# Shaping a minibinder against RsfS

On the ribosomal silencing factor RsfS from Chloroflexota, our 64-residue binder covers a stretch of beta strands and the loops and helix beside them. Aromatic and aliphatic side chains share this surface with acidic ones. Every structure and binding outcome here is computed, not measured.

Target sequence: MLIIVVLKINNHLIDQIIEIAESKQASDLILLDVSPDCDFADLFIIMSAETKRQIKSILDDIMIELKKNGLDKRRVDGDNTLEWVVIDYGDLIVHIFDEKNREKYSIENVWGKSKEIVRIQ

Starting binder: GLSELEIRARKKLVRYAVHLRRKNPDLSYEESHARIGDVFARAEASPDPVQVIQDAYDEVMAQR

This is the structural model for those sequences.
């Protein structure tokens, strides 16, 4: 069962990010409430992609959608050839990993007091 | 699974990554990723990886 629990008025933003990720065939997407033991953010969205090009494509579409909604990106720039992308929207952090680094860092398994709100394979 | 030490180190690493970019908004993503990778590599080579990452974080937070 897919359950989305949104604690802020930006339910739409989270839904849009998830829809973009799914349309770009991201995998292993998790929405995680990290607020119990994280002092710099409330929510993580964590997802995997197979290639650096796919990561770039997901990132670009997320940034376009945020602009359309009047939400300027926090700090994302440069040519994305990396294996781990972090998009910082203050209370929400979006993580896009290639599959190798998703397993290596295992950050969804690190926040043990976190609550998994959404999981999409 | 990850050991408790590995869990603590990875929490600190994510915290470092986020705050590095917040304190250095003009740093390109490639440059910030290189610094993050270096800190993680140094931590993996250390008997005290949590302290390695904490020291890097403290240096970032000491910036103006």
């Amino acid at each position: 069962m897919l359950i989305i629990v949104v604690l802020k008025i930006n339910n739409h933003l989270i839904d849009q990010i998830i829809e973009i990720a799914e349309s770009k065939q991201a995998s292993d997407l998790i929405l995680l409430d990290v607020s119990p033991d994280c002092d710099f953010a409330d929510l993580f969205i964590i997802m995997s992609a197979e290639t650096k090009r796919q990561i770039k494509s997901i990132l670009d579409d997320i940034m376009i959608e945020l602009k359309k909604n009047g939400l300027d990106k926090r700090r994302v720039d440069g040519d994305n050839t990396l294996e781990w992308v972090v998009i910082d929207y203050g209370d929400l952090i979006v993580h896009i990993f290639d599959e190798k680094n998703r397993e290596k860092y295992s950050i969804e398994n690190v926040w043990g007091k976190s609550k998994e709100i959404v999981r999409i394979q | 699974g990850l050991s408790e030490l590995e869990i603590r180190a990875r929490k600190k690493l994510v915290r470092y990554a986020v705050h590095l970019r917040r304190k250095n908004p003009d740093l390109s993503y490639e440059e910030s990723h290189a610094r993050i990778g270096d800190v993680f590599a140094r931590a993996e080579a250390s008997p005290d990886p949590v302290q390695v990452i904490q020291d890097a974080y403290d240096e970032v937070m000491a910036q103006r």

The binder's first helix lies across target Phe40, Trp84, Tyr105 and Val110, with help from its second helix. All mutations are in the binder, and each candidate is built on and compared with the baseline, the best design so far.

## Glu30Asp, Ile36Leu and Gly37Arg

Is this candidate likely to gain or lose affinity? Prediction: likely a large gain.

In the binder's second helix, Glu30 only grazes a target loop, whereas Asp30 hydrogen-bonds to its backbone from Asn80 to Leu82. Leu36 settles against target Trp84 and Tyr105, and Arg37 forms a salt bridge with target Glu83 where glycine offered nothing. Any of these could help, and all three enter the baseline.

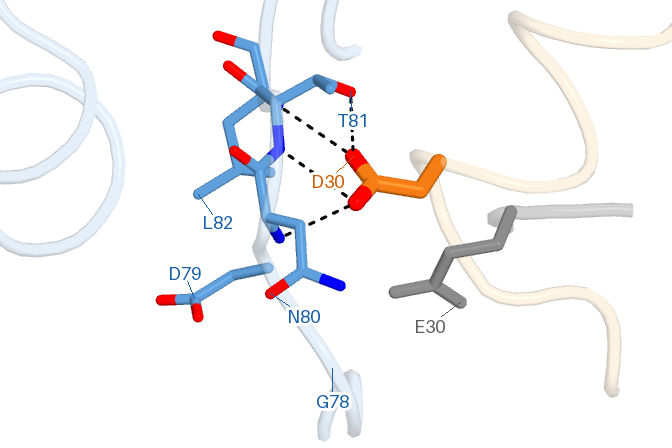
Glu30Asp beside target Gly78 to Leu82, with the old side chain gray, the new one orange and target residues blue. Each close-up shows one of several predicted models, with close polar atoms joined by dashes; the text follows the consensus of the predictions, so the two can differ.

## Ile7Thr, Val14Ile and Arg37Ala

Relative to the baseline, would these raise or lower binding? Prediction: most likely lower it sharply.

No reliable binding mode emerges. In the baseline, Ile7 touches target Val110, and Val14 nestles among target Phe40, Phe44, Trp84, Ile107 and Trp111. Threonine is less oily, isoleucine may crowd that pocket, and alanine cannot bridge to target Glu83.

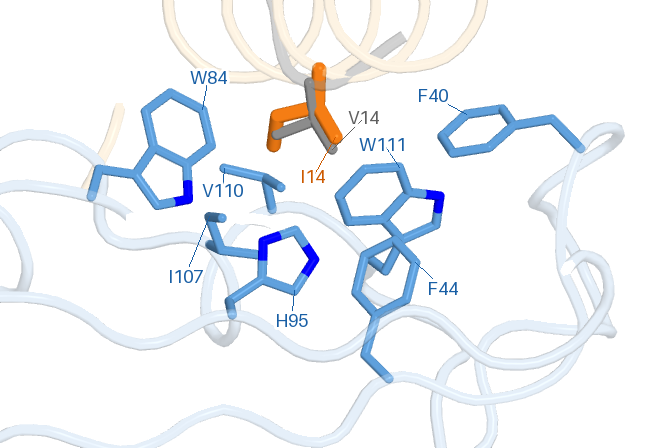
Val14Ile among target Phe40, Phe44, Trp84, His95, Ile107, Val110 and Trp111.

## Arg22Lys and Asp30Thr

Is this pair a gain or a loss for binding? Prediction: seemingly a heavy loss.

The complex becomes uncertain. Binder Arg22 normally pairs with target Asp88 and hydrogen-bonds to the backbone of target Phe40 and Gly90, a network lysine's single amino group may not span. Threonine also removes the carboxylate facing the target's Thr81 loop.

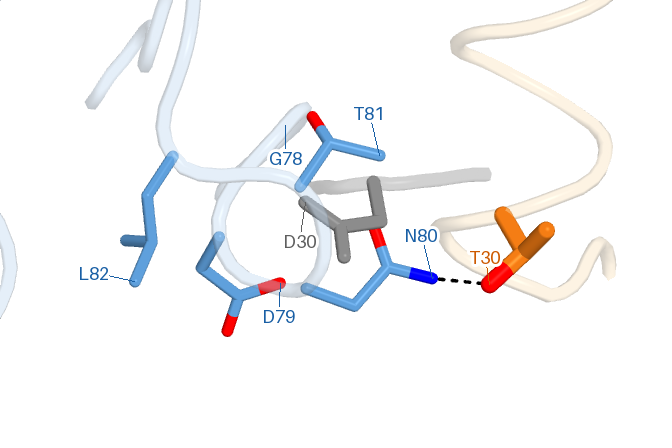
Asp30Thr beside target Gly78 to Leu82.

## His33Lys and Arg37Gln

Which way do these shift affinity? Prediction: likely far downward.

Baseline His33 rests on target Trp84 and hydrogen-bonds to target Tyr105. Lysine may put an awkward charge near those rings, while neutral glutamine gives up the salt bridge to target Glu83. With no dependable model of this complex, both explanations are tentative.

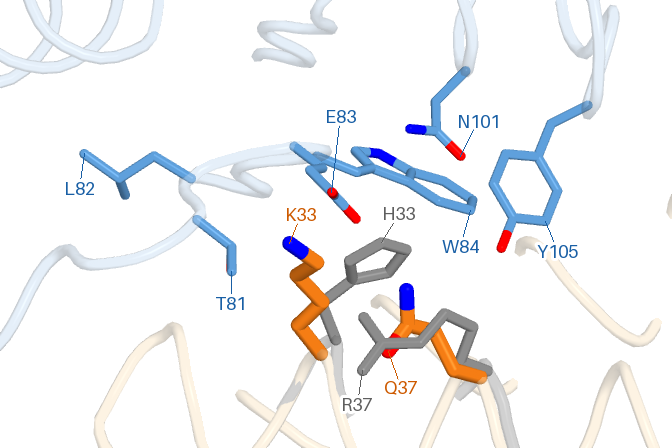
His33Lys and Arg37Gln laid onto the earlier pose, near target Glu83, Trp84 and Tyr105.

## Arg10Phe

Should this candidate gain or lose affinity? Prediction: it likely loses a great deal.

Arg10, in the binder's first helix, hydrogen-bonds to the backbone of target Lys104 and Tyr105. Phenylalanine cannot, and instead contacts target Trp84, Phe97, Tyr105 and Ile107. The binder shifts, pulling Val14 off target Phe44 and Ile107. The arginine's bonds apparently hold the helix in register.

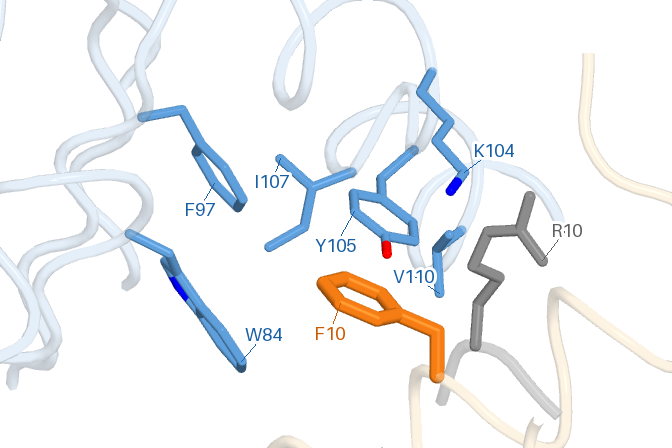
Arg10Phe with target Trp84, Phe97, Lys104, Tyr105, Ile107 and Val110.

## Leu2Glu and Tyr29Glu

Would these raise or lower binding against the baseline? Prediction: lower it greatly, most likely.

The binder finds no convincing placement. Leu2 only brushes the target, but Tyr29 lies against target Leu59, Met63, Val85 and Val86. A charge on that oily patch is the likelier culprit, though neither mutation is tested alone.

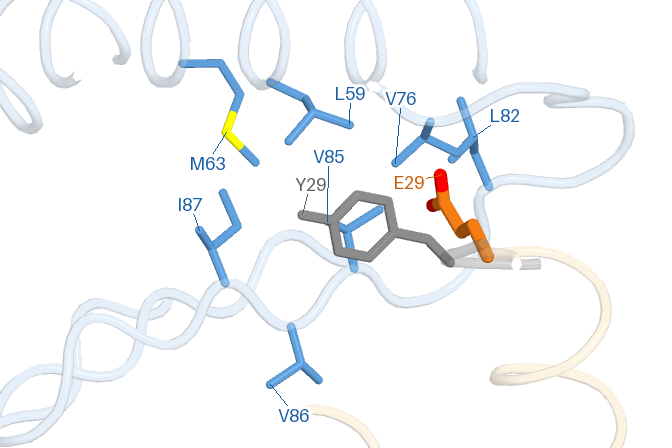
Tyr29Glu laid onto the earlier pose, near target Leu59, Met63, Val85 and Val86.

## Leu13Tyr, Ser28Leu and Phe40Met

Do these add up to a gain or a loss? Prediction: seemingly a large loss.

Binder Leu13 and binder Phe40 both lean on target Tyr105, while Ser28 touches target Val76. Extra bulk at 13 or 28, or losing the ring at 40, could spoil the fit. The modelled complex is too uncertain to say which.

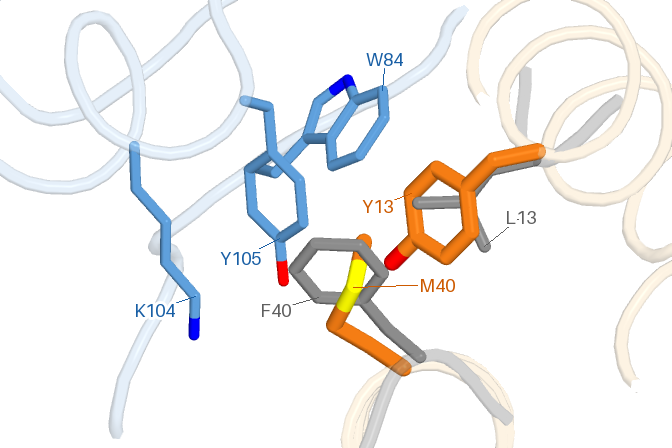
Phe40Met and Leu13Tyr laid onto the earlier pose, near target Trp84, Lys104 and Tyr105.

## Ile7Arg and Leu13Ile

In which direction does affinity move? Prediction: likely steeply down.

No trustworthy arrangement appears. Arginine brings charge to a hydrophobic contact with target Val110, and isoleucine, branched nearer the backbone, may meet target Tyr105 less well than leucine.

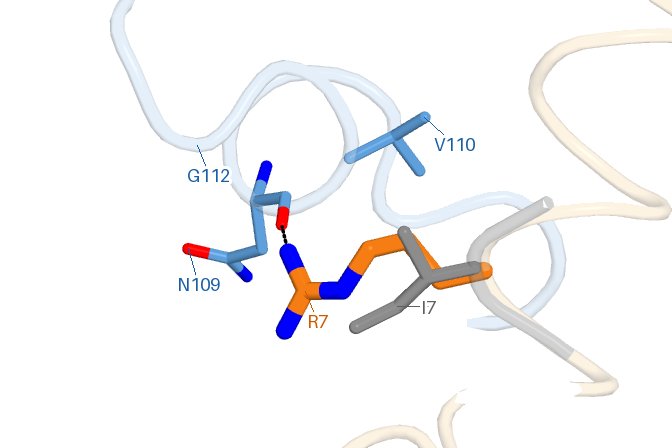
Ile7Arg near target Asn109, Val110 and Gly112.

## Asp30Glu and Val39Ala

Is affinity likely to be gained or lost here? Prediction: likely gained.

Restored Glu30 still hydrogen-bonds to the backbone of target Asn80 and Thr81, despite lying near the like-charged target Asp79. Neither residue at binder position 39 steadily touches the target. Binder Leu13 and Ala17 now reach target Trp84, hinting that the helices settle differently. Both mutations join the baseline, with the credit unresolved.

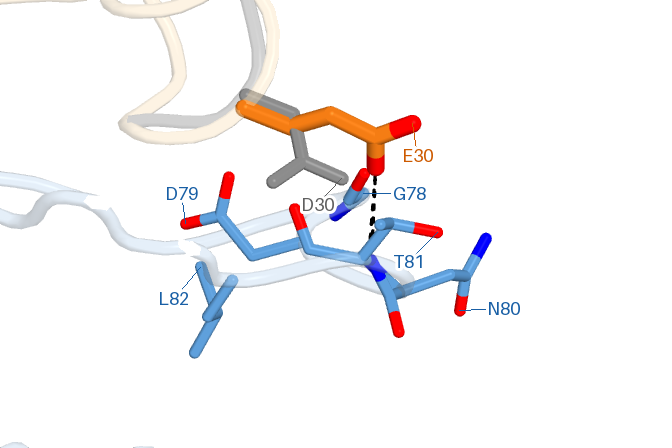
Asp30Glu beside target Gly78 to Leu82.

## His33Gly

Compared with the baseline, would this raise or lower binding? Prediction: raise it, most likely.

Glycine gives up histidine's hydrogen bond to target Tyr105 and its contact with target Glu83, and only skims target Trp84. Elsewhere, binder Arg21 meets target Val86 and Glu30 gains a hydrogen bond to target Thr81. Removing bulk may let the binder seat better, which also fits the earlier result with lysine here. Gly33 is carried forward.

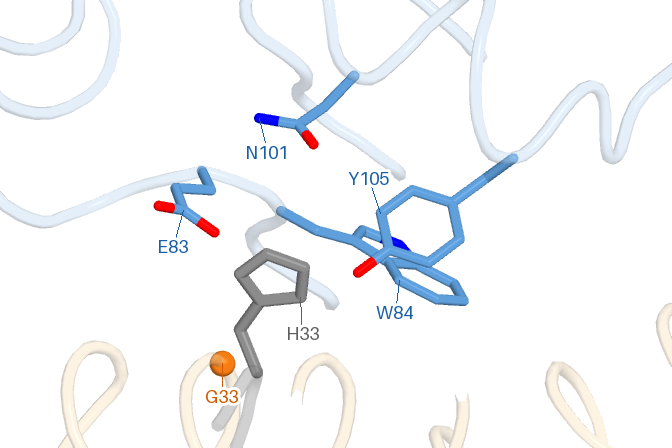
His33Gly with target Glu83, Trp84, Asn101 and Tyr105.

## Arg22Phe and Tyr29Phe

Would you call this pair a gain or a loss? Prediction: seemingly a major loss.

The binding mode is no longer well defined. Phe22 cannot reproduce arginine's salt bridge to target Asp88 or its bonds to the target backbone. Phe29 keeps a ring for target Leu59 and Met63 and sheds only a hydroxyl, so position 22 is the stronger suspect.

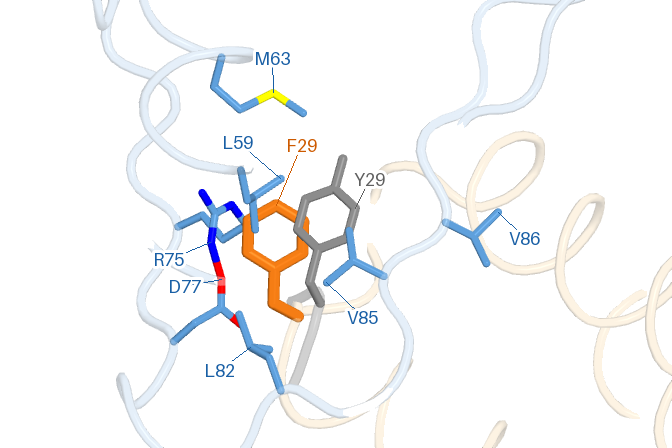
Tyr29Phe laid onto the earlier pose, near target Leu59, Met63, Arg75, Asp77 and Val85.

## Leu2Ile, Ile7Val and His19Glu

Where do these send affinity? Prediction: likely downward.

Position 2 stays marginal, and Val7 retains the contact with target Val110. Glu19, however, loses histidine's contact with target Phe40, and binder Arg10 drops its bond to the target Lys104 backbone. These losses plausibly add up.

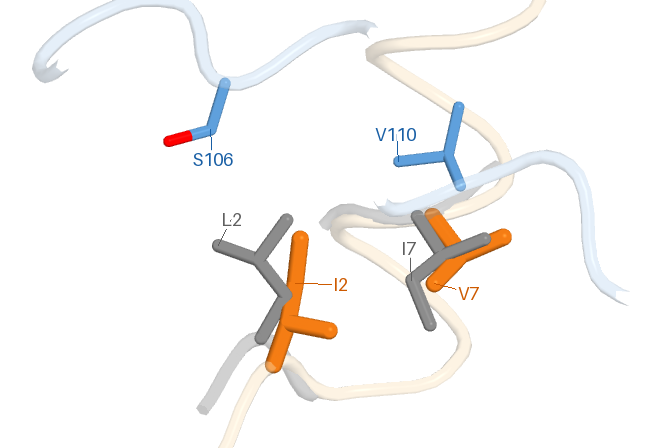
Ile7Val and Leu2Ile near target Ser106 and Val110.

## Arg21Tyr

Does this candidate stand to gain or lose affinity? Prediction: likely to lose it.

Near the end of the binder's first helix, tyrosine keeps arginine's contact with target Val86 and adds target Arg74, so the contacts do not explain the drop. Perhaps positive charge suits the neighborhood of target Asp88.

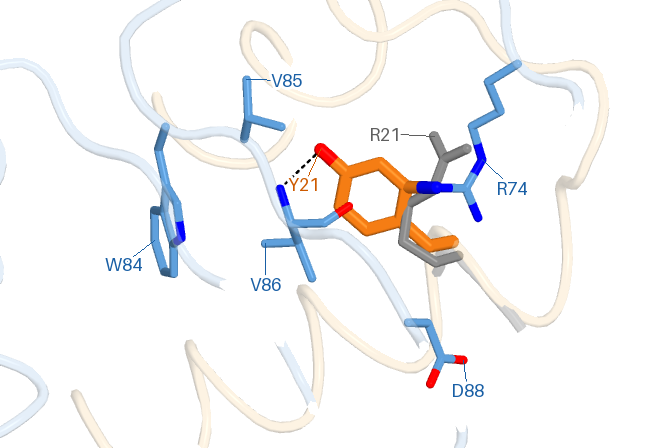
Arg21Tyr with target Arg74, Trp84, Val85, Val86 and Asp88.

## Pro25Lys and Ser28Glu

Would these lift binding above the baseline or lower it? Prediction: most likely lower it substantially.

Both sit in the loop between the binder's first two helices. Lys25 grazes target Arg74, and Glu28 loses serine's light touch on target Arg75 to Asp77. Binder Tyr29 leaves target Leu59 and Met63, and Arg21 leaves target Val86, suggesting that this loop positions its neighbors.

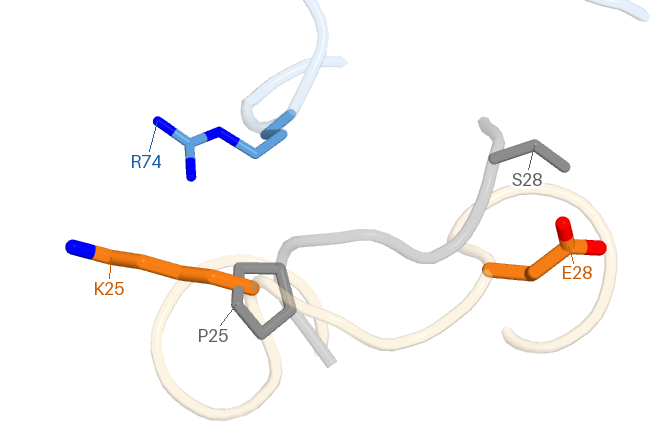
Ser28Glu and Pro25Lys near target Arg74, with the old binder laid onto the new pose.

## Glu30Phe

Is this a gain or a loss for binding? Prediction: seemingly a severe loss.

Glu30 hydrogen-bonds to target Thr81 and, through a backbone link, to target Asp77. Phenylalanine merely brushes target Asn80, and binder Ala17 and Arg21 lose their contacts too. Across the residues tried here, the target loop seems to favor a carboxylate, despite its own aspartates.

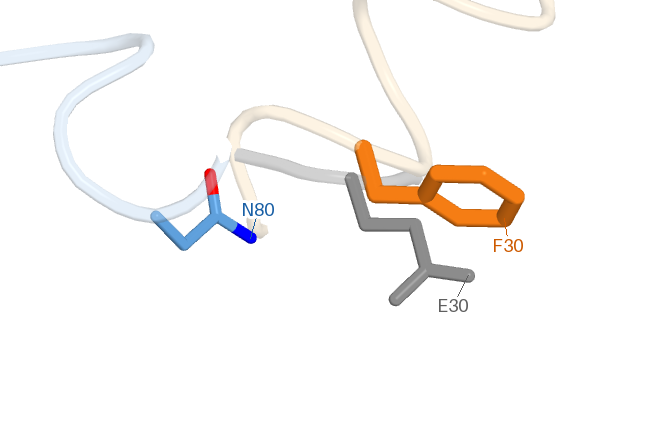
Glu30Phe near target Asn80, with the old binder laid onto the new pose.

## Arg15Glu, His19Arg and Gln54Met

Which direction does affinity take? Prediction: it likely drops.

Glu15 still touches target Phe40 but replaces a salt bridge to target Asp39 with probable repulsion. Arg19 scarcely reaches the target Phe40 ring that histidine rested on. Position 54, in the binder's third helix, makes no steady target contact either way.

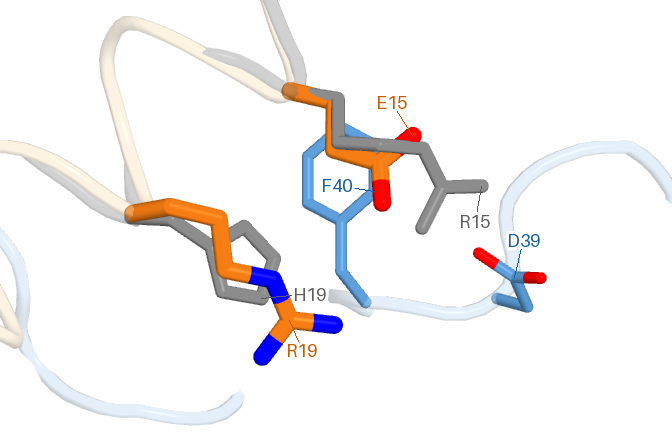
Arg15Glu and His19Arg beside target Asp39 and Phe40.

## What RsfS wants from a binder

The best design is the His33Gly candidate, which also carries Ile36Leu, Gly37Arg and Val39Ala, with position 30 back to glutamate. It is predicted to bind far better than the start, through a confidently modelled interface.

Final binder: GLSELEIRARKKLVRYAVHLRRKNPDLSYEESGARLRDAFARAEASPDPVQVIQDAYDEVMAQR

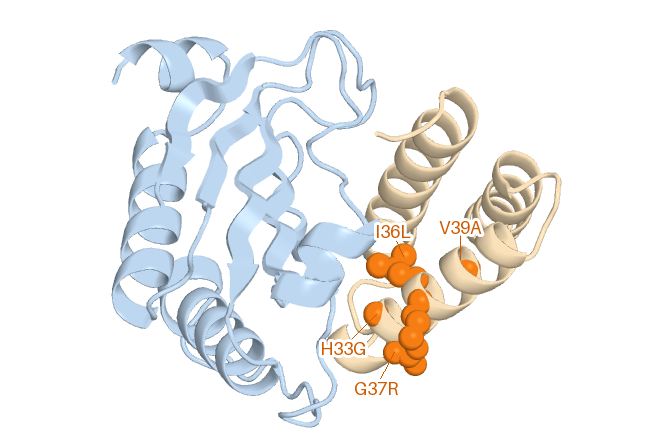
The final complex, with the target pale blue, the binder pale orange and side chains that differ from the start as orange spheres.

The predictions favor a hydrophobic core: binder Ile7 on target Val110, Val14 in the pocket by target Phe44 and Trp111, Leu13 and Leu36 on target Trp84, Tyr29 on target Leu59 and Met63, and binder Phe40 on target Tyr105. Binder His19 covers target Phe40.

Around that core, they favor binder arginines: Arg10 for the target backbone, Arg21 beside target Val86, and Arg15, Arg22 and Arg37 for target Asp39, Asp88 and Glu83. Binder position 30 suits a carboxylate, and position 33 does better with glycine than histidine.

They disfavor aromatic replacements at binder positions 10, 21 and 30. Less certainly, since those mutations come in groups, they warn against charging the oily contacts, reversing the charge at 15 and altering the loop around Pro25 and Ser28.